Q: What is the starting design, and how does it sit on its target?

A: It is a nanobody against the ribosome maturation factor RimM from Bacillota. Nothing here is measured: structures and outcomes alike are predictions.

Q: The target sequence is MEKRIKVGKITSTHGVKGEVKVYPLTDFPARFNKGNKVYLGEEQLTIERSRPQKNLFILKFAGFDNINDILKFKDKYLEIDKEQLVPLEEGEYYIFDIIDCEVYDDSDNLIGVVTSVFSTGSNDVYVVKGENKEYLIPAIESVISSVDIESKKITITPIAGLLE

The nanobody starts as DVQLVESGGGLVQPGGSLRLSCAASGRTSSIPIQGWFRQAPGKEREFIGAIVVSYHFVYYALSEKGRFTISRDNSKNTLYLQMNSLRPEDTAVYYCAAISKTSRLYLTFDYWGQGTLVTVSS

The predicted pose of the binder on its target:
């Protein structure tokens, strides 16, 4: 049973002054803000500096000022405790709970499985991989009828054009 | 890498139509999803719609109903936005964007064009 939630992967070093490139595994944009704490293995690190670069973040951890201090971090995962999760509003779900959910229409037909999520700026969109097709399902109240995280099941109410 | 270049913007009268194009070049075989966004003066960037490249499945933003059509010509690696019944509030810079990697749990539009200006005024 996992105790921690992966939020990023260190892919490489950046420069010689202790910065690393991190590939995000979270949809929470503030996760990597300065001052936030993350785990690398059993060690808790504090983010001293953070900036986006394309599809990555450039992070610097407090106390790790030299490339030699951080070479061992390559390919390791940054994690958080469940206690560090941002509280959800009613009807919101964490991405890790949604990934791998089976998606059914309102007639109980399997549409596919959620493989990833992206944001339009206004709402999240679930990328749902069916047998021979991928669907883009908006995560909004008029479409999402129910979500059962324990059984990994999502039921949708198809609107016109949604599944075609 | 992928480069996206929009074209087809310009000045059009209210009620008119325009078709925007977005030519993709580079490593385009790794692009599963493309989309259109716009940004009106003084406003935040707004999502218009997205297409799943391999299946031509199109999702339109719920706020965008019936006046715009997204299509793609996969043989030309070109994404289109057909805009009809244009209104002054459609005046904006229109951007083509692409999601390139599908191994991530949370995807972002990684590639963006420079934008093409559409002005709707009499």
């Amino acid at each position: 049973m996992e105790k921690r939630i992966k939020v990023g992967k260190i892919t490489s070093t950046h420069g010689v002054k202790g910065e690393v490139k991190v590939y995000p595994l979270t949809d929470f944009p503030a996760r990597f803000n300065k001052g936030n704490k993350v785990y690398l293995g059993e060690e808790q690190l504090t983010i001293e500096r953070s900036r986006p670069q394309k599809n990555l973040f450039i992070l610097k951890f407090a106390g790790f000022d030299n490339i030699n201090d951080i070479l061992k971090f390559k390919d390791k995962y940054l994690e958080i405790d469940k206690e560090q999760l941002v509280p959800l509003e009613e009807g919101e779900y964490y991405i890790f709970d949604i990934i791998d959910c089976e998606v059914y229409d309102d007639s109980d037909n399997l549409i596919g499985v959620v493989t990833s999520v992206f944001s339009t700026g206004s709402n999240d969109v679930y990328v749902v991989k069916g047998e021979n097709k991928e669907y883009l399902i908006p995560a909004i109240e008029s479409v999402i009828s129910s979500v059962d995280i324990e059984s990994k099941k999502i039921t949708i109410t198809p609107i016109a054009g949604l599944l075609e | 890498d992928v480069q996206l270049v929009e074209s087809g913007g310009g000045l059009v009268q209210p009620g008119g139509s325009l078709r925007l194009s977005c030519a993709a070049s580079g490593r385009t075989s790794s692009i599963p999803i493309q989309g259109w966004f716009r940004q009106a003066p003084g406003k935040e960037r707004e999502f218009i719609g997205a297409i799943v490249v391999s299946y031509h499945f199109v999702y339109y933003a719920l706020s965008e109903k019936g006046r715009f059509t997204i299509s793609r010509d996969n043989s030309k690696n070109t994404l289109y936005l057909q805009m009809n019944s244009l209104r002054p509030e459609d005046t904006a810079v229109y951007y083509c964007a692409a999601i390139s990697k599908t191994s991530r749990l949370y995807l972002t539009f990684d590639y963006w064009g420079q934008g093409t200006l559409v002005t709707v005024s009499s």

Which parts meet?

A: Numbering runs sequentially along each chain, not by an antibody scheme. In CDR3, Leu105 and Leu107 form backbone hydrogen bonds with target Val117, while binder Ile99, Tyr106 and Phe109 gather around target Phe118. In CDR2, Val52, Phe57 and Tyr59 cover target Leu136. Framework Phe47 and Leu62 rest on target Thr120 and Ile140.

Q: Does changing binder tyrosine 55 to glutamate make it bind less or more avidly?

A: About equally avidly, by prediction, so the start is retained. Tyrosine lies against target Asn132, Lys133 and Glu134. Glutamate gives up Asn132 but hydrogen bonds to the Glu134 backbone, perhaps an even trade.

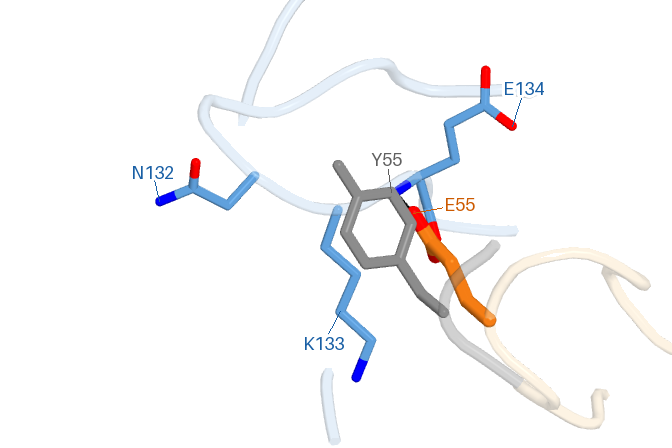
Tyrosine 55 (old side chain, gray) to glutamate (new, orange), beside target Asn132, Lys133 and Glu134 (blue). The close-ups each come from a single predicted structure, whose polar contacts are dashed; the discussion ignores those that don't recur across predictions.

Q: Would tyrosine 106 to lysine be an affinity-maturing change?

A: No, it erodes predicted affinity and is dropped. Tyrosine contacts target Asp27, Val117 and Phe118. The lysine design cannot be placed reliably, so its contacts are unknown, though losing the ring's broad packing surface is a plausible cost.

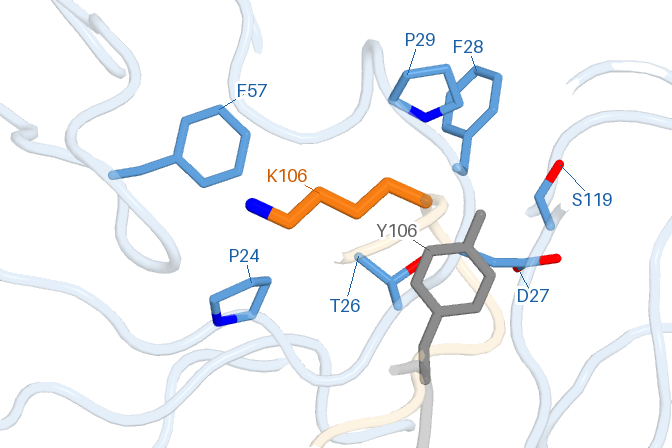
Tyrosine 106 to lysine, overlaid on the earlier pose, near target Asp27, Phe28 and Ser119.

Q: Would tyrosine 55 to phenylalanine make a stronger or weaker candidate?

A: Neither; it seems equivalent in the predictions, and tyrosine stays. Phenylalanine meets the same target residues, Asn132 through Glu134, suggesting that the hydroxyl adds little.

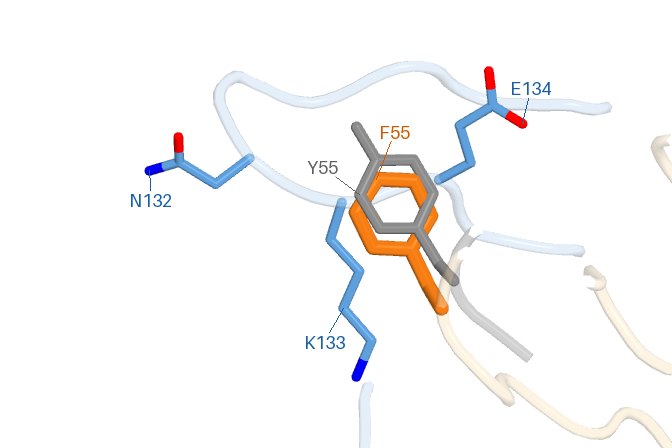
Tyrosine 55 to phenylalanine, beside target Asn132, Lys133 and Glu134.

Q: With leucine 105 to tyrosine, is binding less or more avid?

A: More avid, as modelled, and this becomes the best design so far. Both residues lean on target Ile99 and bond through the backbone to target Val117. The larger ring may cover the nonpolar surface more fully, but the unchanged contacts leave the reason open.

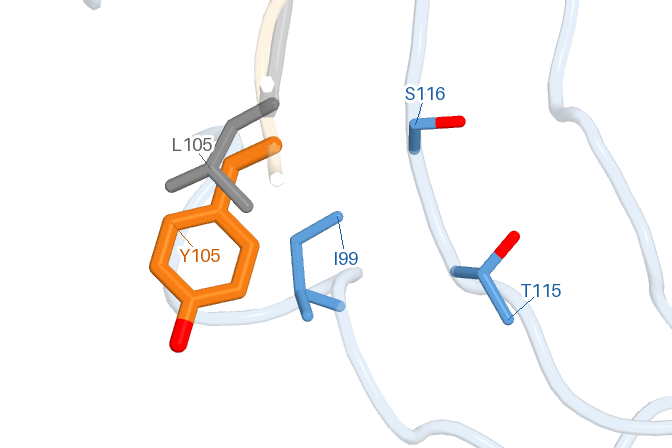
Leucine 105 to tyrosine, near target Ile99, Thr115 and Ser116.

Q: On that new background, does tyrosine 55 to tryptophan mature affinity?

A: No, computed affinity stays about flat, so the change is left out. Tyrosine here touches target Asn132 and Lys133. Tryptophan also reaches Glu134, but extra ring surface seems to earn little along this polar stretch.

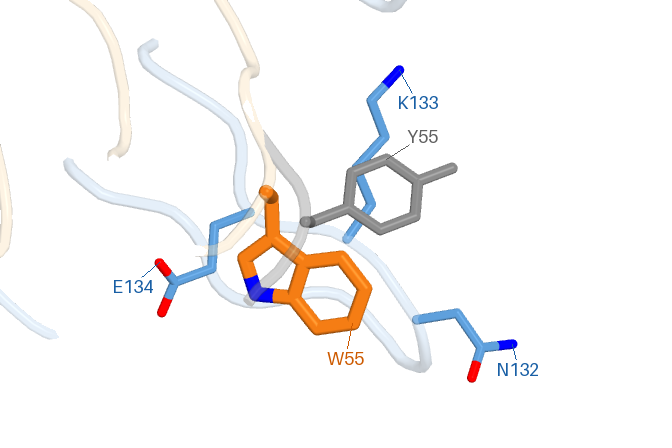
Tyrosine 55 to tryptophan, beside target Asn132, Lys133 and Glu134.

Q: Do tyrosine 59 to leucine and serine 103 to proline together make a stronger or weaker candidate?

A: Much stronger, the predictions suggest, and both join Tyr105 in the best design so far. Leucine keeps tyrosine's contacts with target Val125, Leu136 and Pro138, a nonpolar patch suited to an aliphatic side chain. In CDR3, serine only grazes target Tyr23, whereas proline settles against it and may stiffen the loop. Binder Tyr106 also regains contact with target Phe118. This design alone cannot divide the credit.

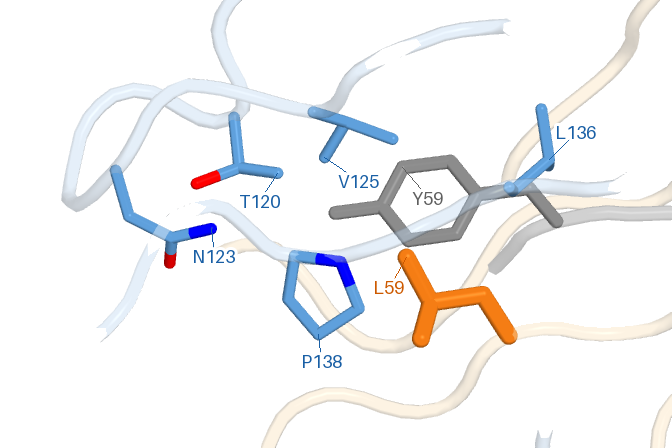
Tyrosine 59 to leucine, near target Val125, Leu136 and Pro138.

Q: Does leucine 107 to serine bind less or more avidly than the best design so far?

A: About equally avidly in the model, and leucine remains. Serine loses the packing against target Ser116, keeps the backbone bond to Val117 and adds one to Ser119. Binder Tyr106 exchanges target Phe118 for Asp124. Position 107 appears to work mainly through its backbone.

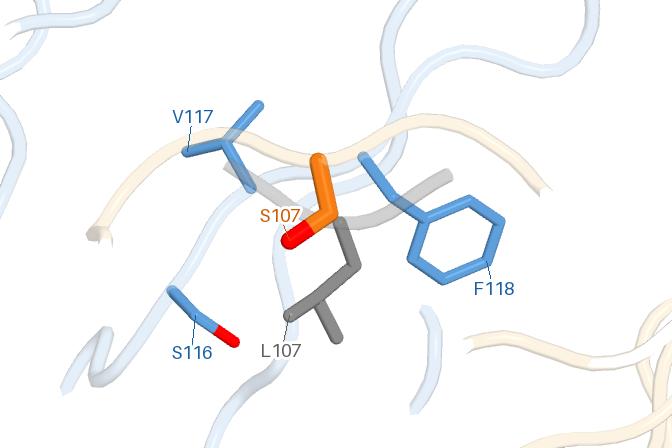
Leucine 107 to serine, along target Ser116, Val117 and Phe118.

Q: Would isoleucine 33 to tyrosine with phenylalanine 109 to isoleucine mature affinity?

A: No, predicted affinity erodes sharply, and neither is kept. Both original residues touch target Phe118. Tyr33, in CDR1, instead meets target Val127, Glu134 and Leu136, hydrogen bonding to Glu134, while Ile109 finds no lasting contact. Binder Tyr106 loses Phe118 too. Uncovering that ring probably hurts, though neither change can be blamed alone.

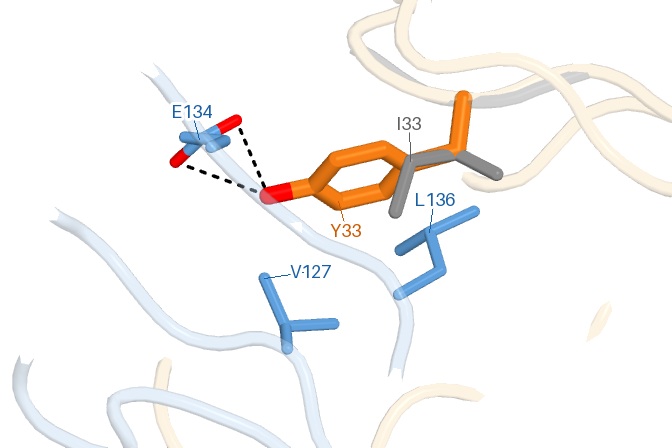
Isoleucine 33 to tyrosine, with the old binder overlaid on the new pose, near target Val127, Glu134 and Leu136.

Q: Is leucine 59 to serine plus tyrosine 105 to arginine a stronger or weaker candidate?

A: Far weaker, by prediction, so both are discarded. Serine holds target Leu136 but loses Val125 and Pro138. Arginine keeps target Ile99 and Val117 and adds a salt bridge to Asp100. The pose shifts, separating binder Pro103 from target Tyr23, and binder Tyr106 from target Val117 and Phe118. The charge pair apparently cannot repay the lost packing, but each change's share is unclear.

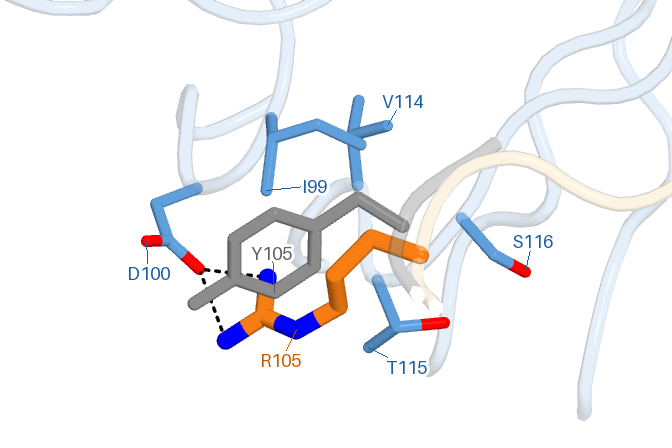
Tyrosine 105 to arginine, with the old binder overlaid on the new pose, near target Ile99 and Asp100.

Q: Does valine 52 to leucine make binding less or more avid?

A: Modelled binding is about equally avid, so valine stays. Leucine extends valine's contact with target Leu136 to Glu134 and Tyr135, while binder Tyr55 loses target Asn132. There seems to be room for the extra carbon, but no reward.

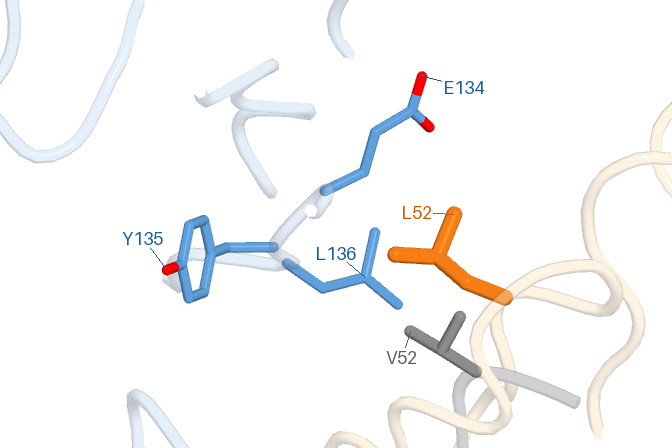
Valine 52 to leucine, beside target Glu134, Tyr135 and Leu136.

Q: Is valine 52 to leucine affinity-maturing when paired with leucine 59 to tyrosine?

A: No, the pair erodes computed affinity and is set aside. Leu52 behaves as before, and Tyr59 meets target Val125, Leu136 and Pro138 just as leucine does. Since Leu52 alone is neutral, tyrosine is the likely cause. Leucine may fit the patch more snugly, although the contacts do not distinguish them.

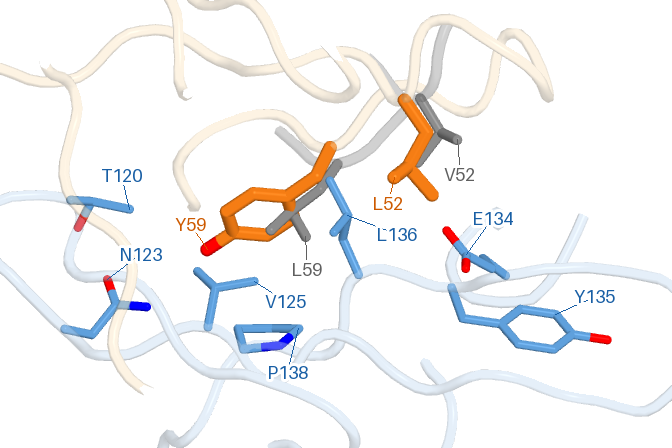
Leucine 59 to tyrosine and valine 52 to leucine, near target Val125, Glu134, Leu136 and Pro138.

Q: Would alanine 50 to valine give a stronger or weaker candidate?

A: A far weaker one, it seems from the model, and alanine is retained. This CDR2 alanine just brushes target Phe118 and Leu136, whereas valine presses on Phe118. Its branched side chain may crowd a space that suits a methyl group.

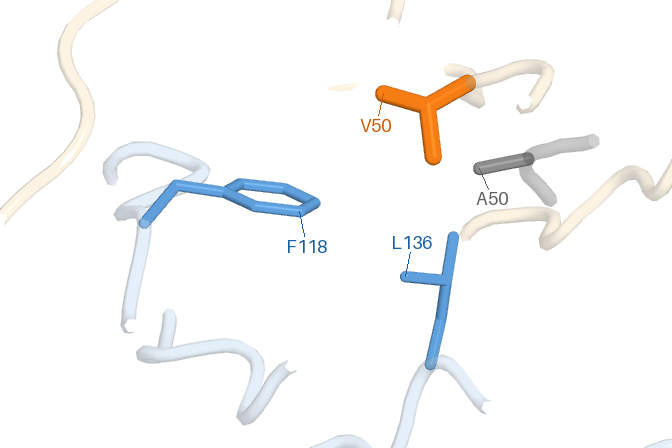
Alanine 50 to valine, beside target Phe118 and Leu136.

Q: Does the tyrosine 106 to threonine design bind less or more avidly?

A: Less avidly, the prediction says, so tyrosine stays. Its contacts here span target Asp27, Ile95, Val117 and Phe118. Threonine hydrogen bonds to Asp27 but loses the nonpolar partners. As with lysine, a polar replacement seems a poor substitute for the ring.

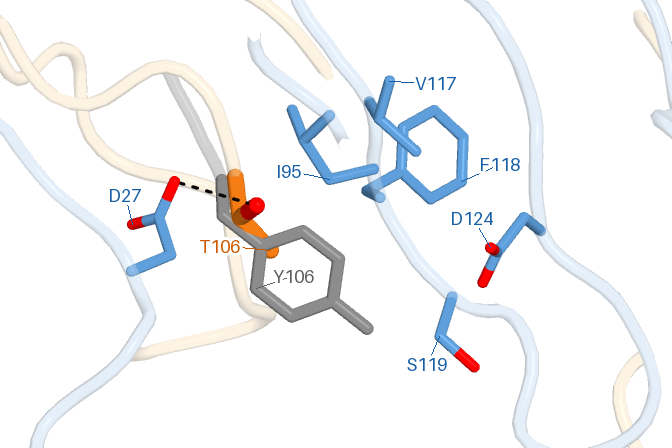
Tyrosine 106 to threonine, near target Asp27, Ile95, Val117 and Phe118.

Q: Would proline 103 to leucine count as affinity-maturing?

A: No, it is expected to erode affinity, and proline is kept. Both lie against target Tyr23, and leucine even adds a hydrogen bond through its backbone. The contacts do not explain the loss; proline's rigidity may help shape CDR3.

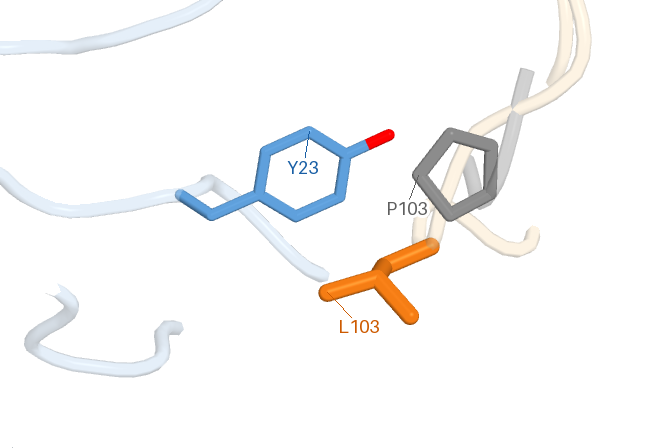
Proline 103 to leucine, beside target Tyr23.

Q: Does proline 32 to histidine make a stronger or weaker candidate?

A: Stronger, as predicted, and it is carried into the best design so far. This CDR1 proline has no consistent target contact, whereas histidine hydrogen bonds to target Glu134. Giving that acidic residue a polar partner probably accounts for the gain.

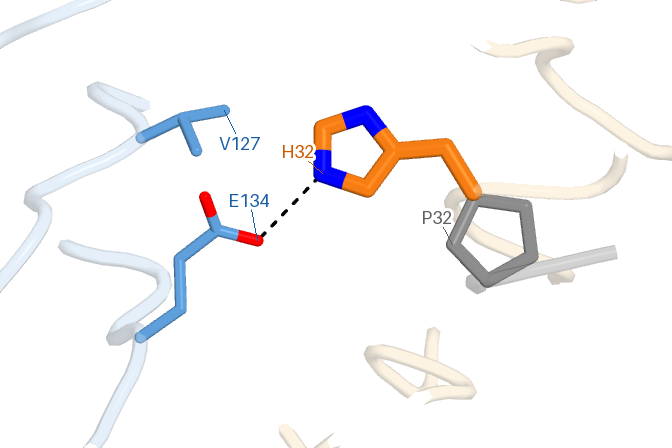
Proline 32 to histidine, near target Val127 and Glu134.

Q: With binder isoleucine 99 to tryptophan, is binding less or more avid?

A: Far less avid in the model, so isoleucine remains. Both touch target Phe118. With tryptophan, binder Phe57 picks up target Lys133, but target Val117 loses its backbone bond to binder Tyr105 and its contact with Tyr106. The bulky ring may lever CDR3 away from the strand.

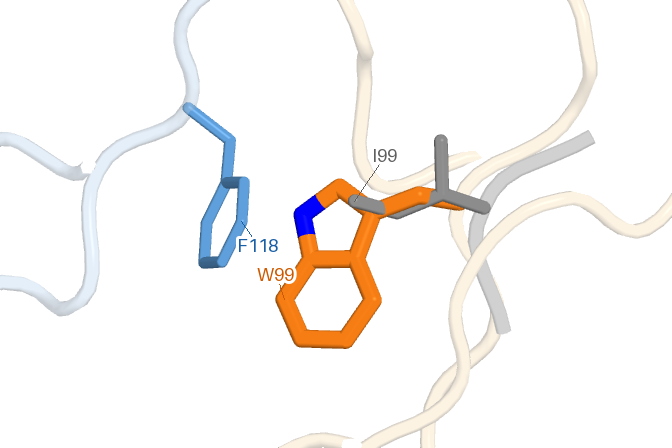
Binder isoleucine 99 to tryptophan, beside target Phe118.

Q: Would tyrosine 55 to histidine mature affinity?

A: No, predicted affinity is essentially flat, and the change is not adopted. Tyrosine here hydrogen bonds to target Lys129. Histidine bonds to the target's Asn132 backbone instead, still touching Lys133 and Glu134. Binder Phe57 gains target Lys133, and binder Thr102 and Arg104 reach target Asn55, without evident benefit.

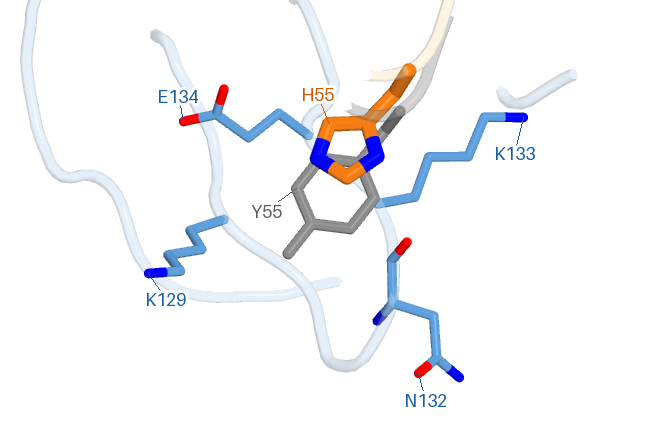
Tyrosine 55 to histidine, near target Lys129, Asn132, Lys133 and Glu134.

Q: Which design ranks best overall?

A: The one combining proline 32 to histidine, tyrosine 59 to leucine, serine 103 to proline and leucine 105 to tyrosine. It is predicted to bind far better than the start, with a confidently modelled interface.

Its sequence is DVQLVESGGGLVQPGGSLRLSCAASGRTSSIHIQGWFRQAPGKEREFIGAIVVSYHFVLYALSEKGRFTISRDNSKNTLYLQMNSLRPEDTAVYYCAAISKTPRYYLTFDYWGQGTLVTVSS

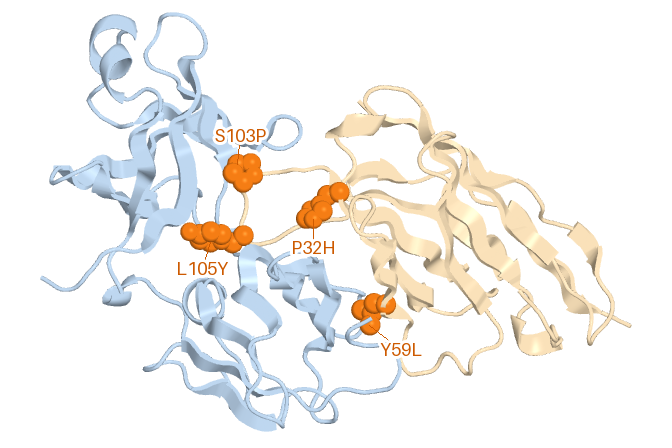
The whole final complex, with the target pale blue, the binder pale orange and side chains that differ from the start as orange spheres.

Q: What does this target want from a binder?

A: The predictions favor close nonpolar packing around target Phe118 and Leu136, with the backbone at binder positions 105 and 107 paired to target Val117. Around Phe118, they favor binder Ile33, Ile99, Tyr106 and Phe109, with a small alanine at 50. Over Leu136, they favor leucine at binder position 59, alongside Phe57 and either valine or leucine at 52.

Elsewhere on the binder, they prefer tyrosine at 105 against target Ile95 and Ile99, proline at 103 against target Tyr23, and histidine at 32 to hydrogen bond with target Glu134. Position 55 accepts varied side chains, and 107 tolerates serine.

They disfavor added bulk at binder positions 50 and 99, lysine or threonine in place of the ring at 106, and leucine at 103. Above all, they disfavor giving up central nonpolar packing for a new hydrogen bond or salt bridge.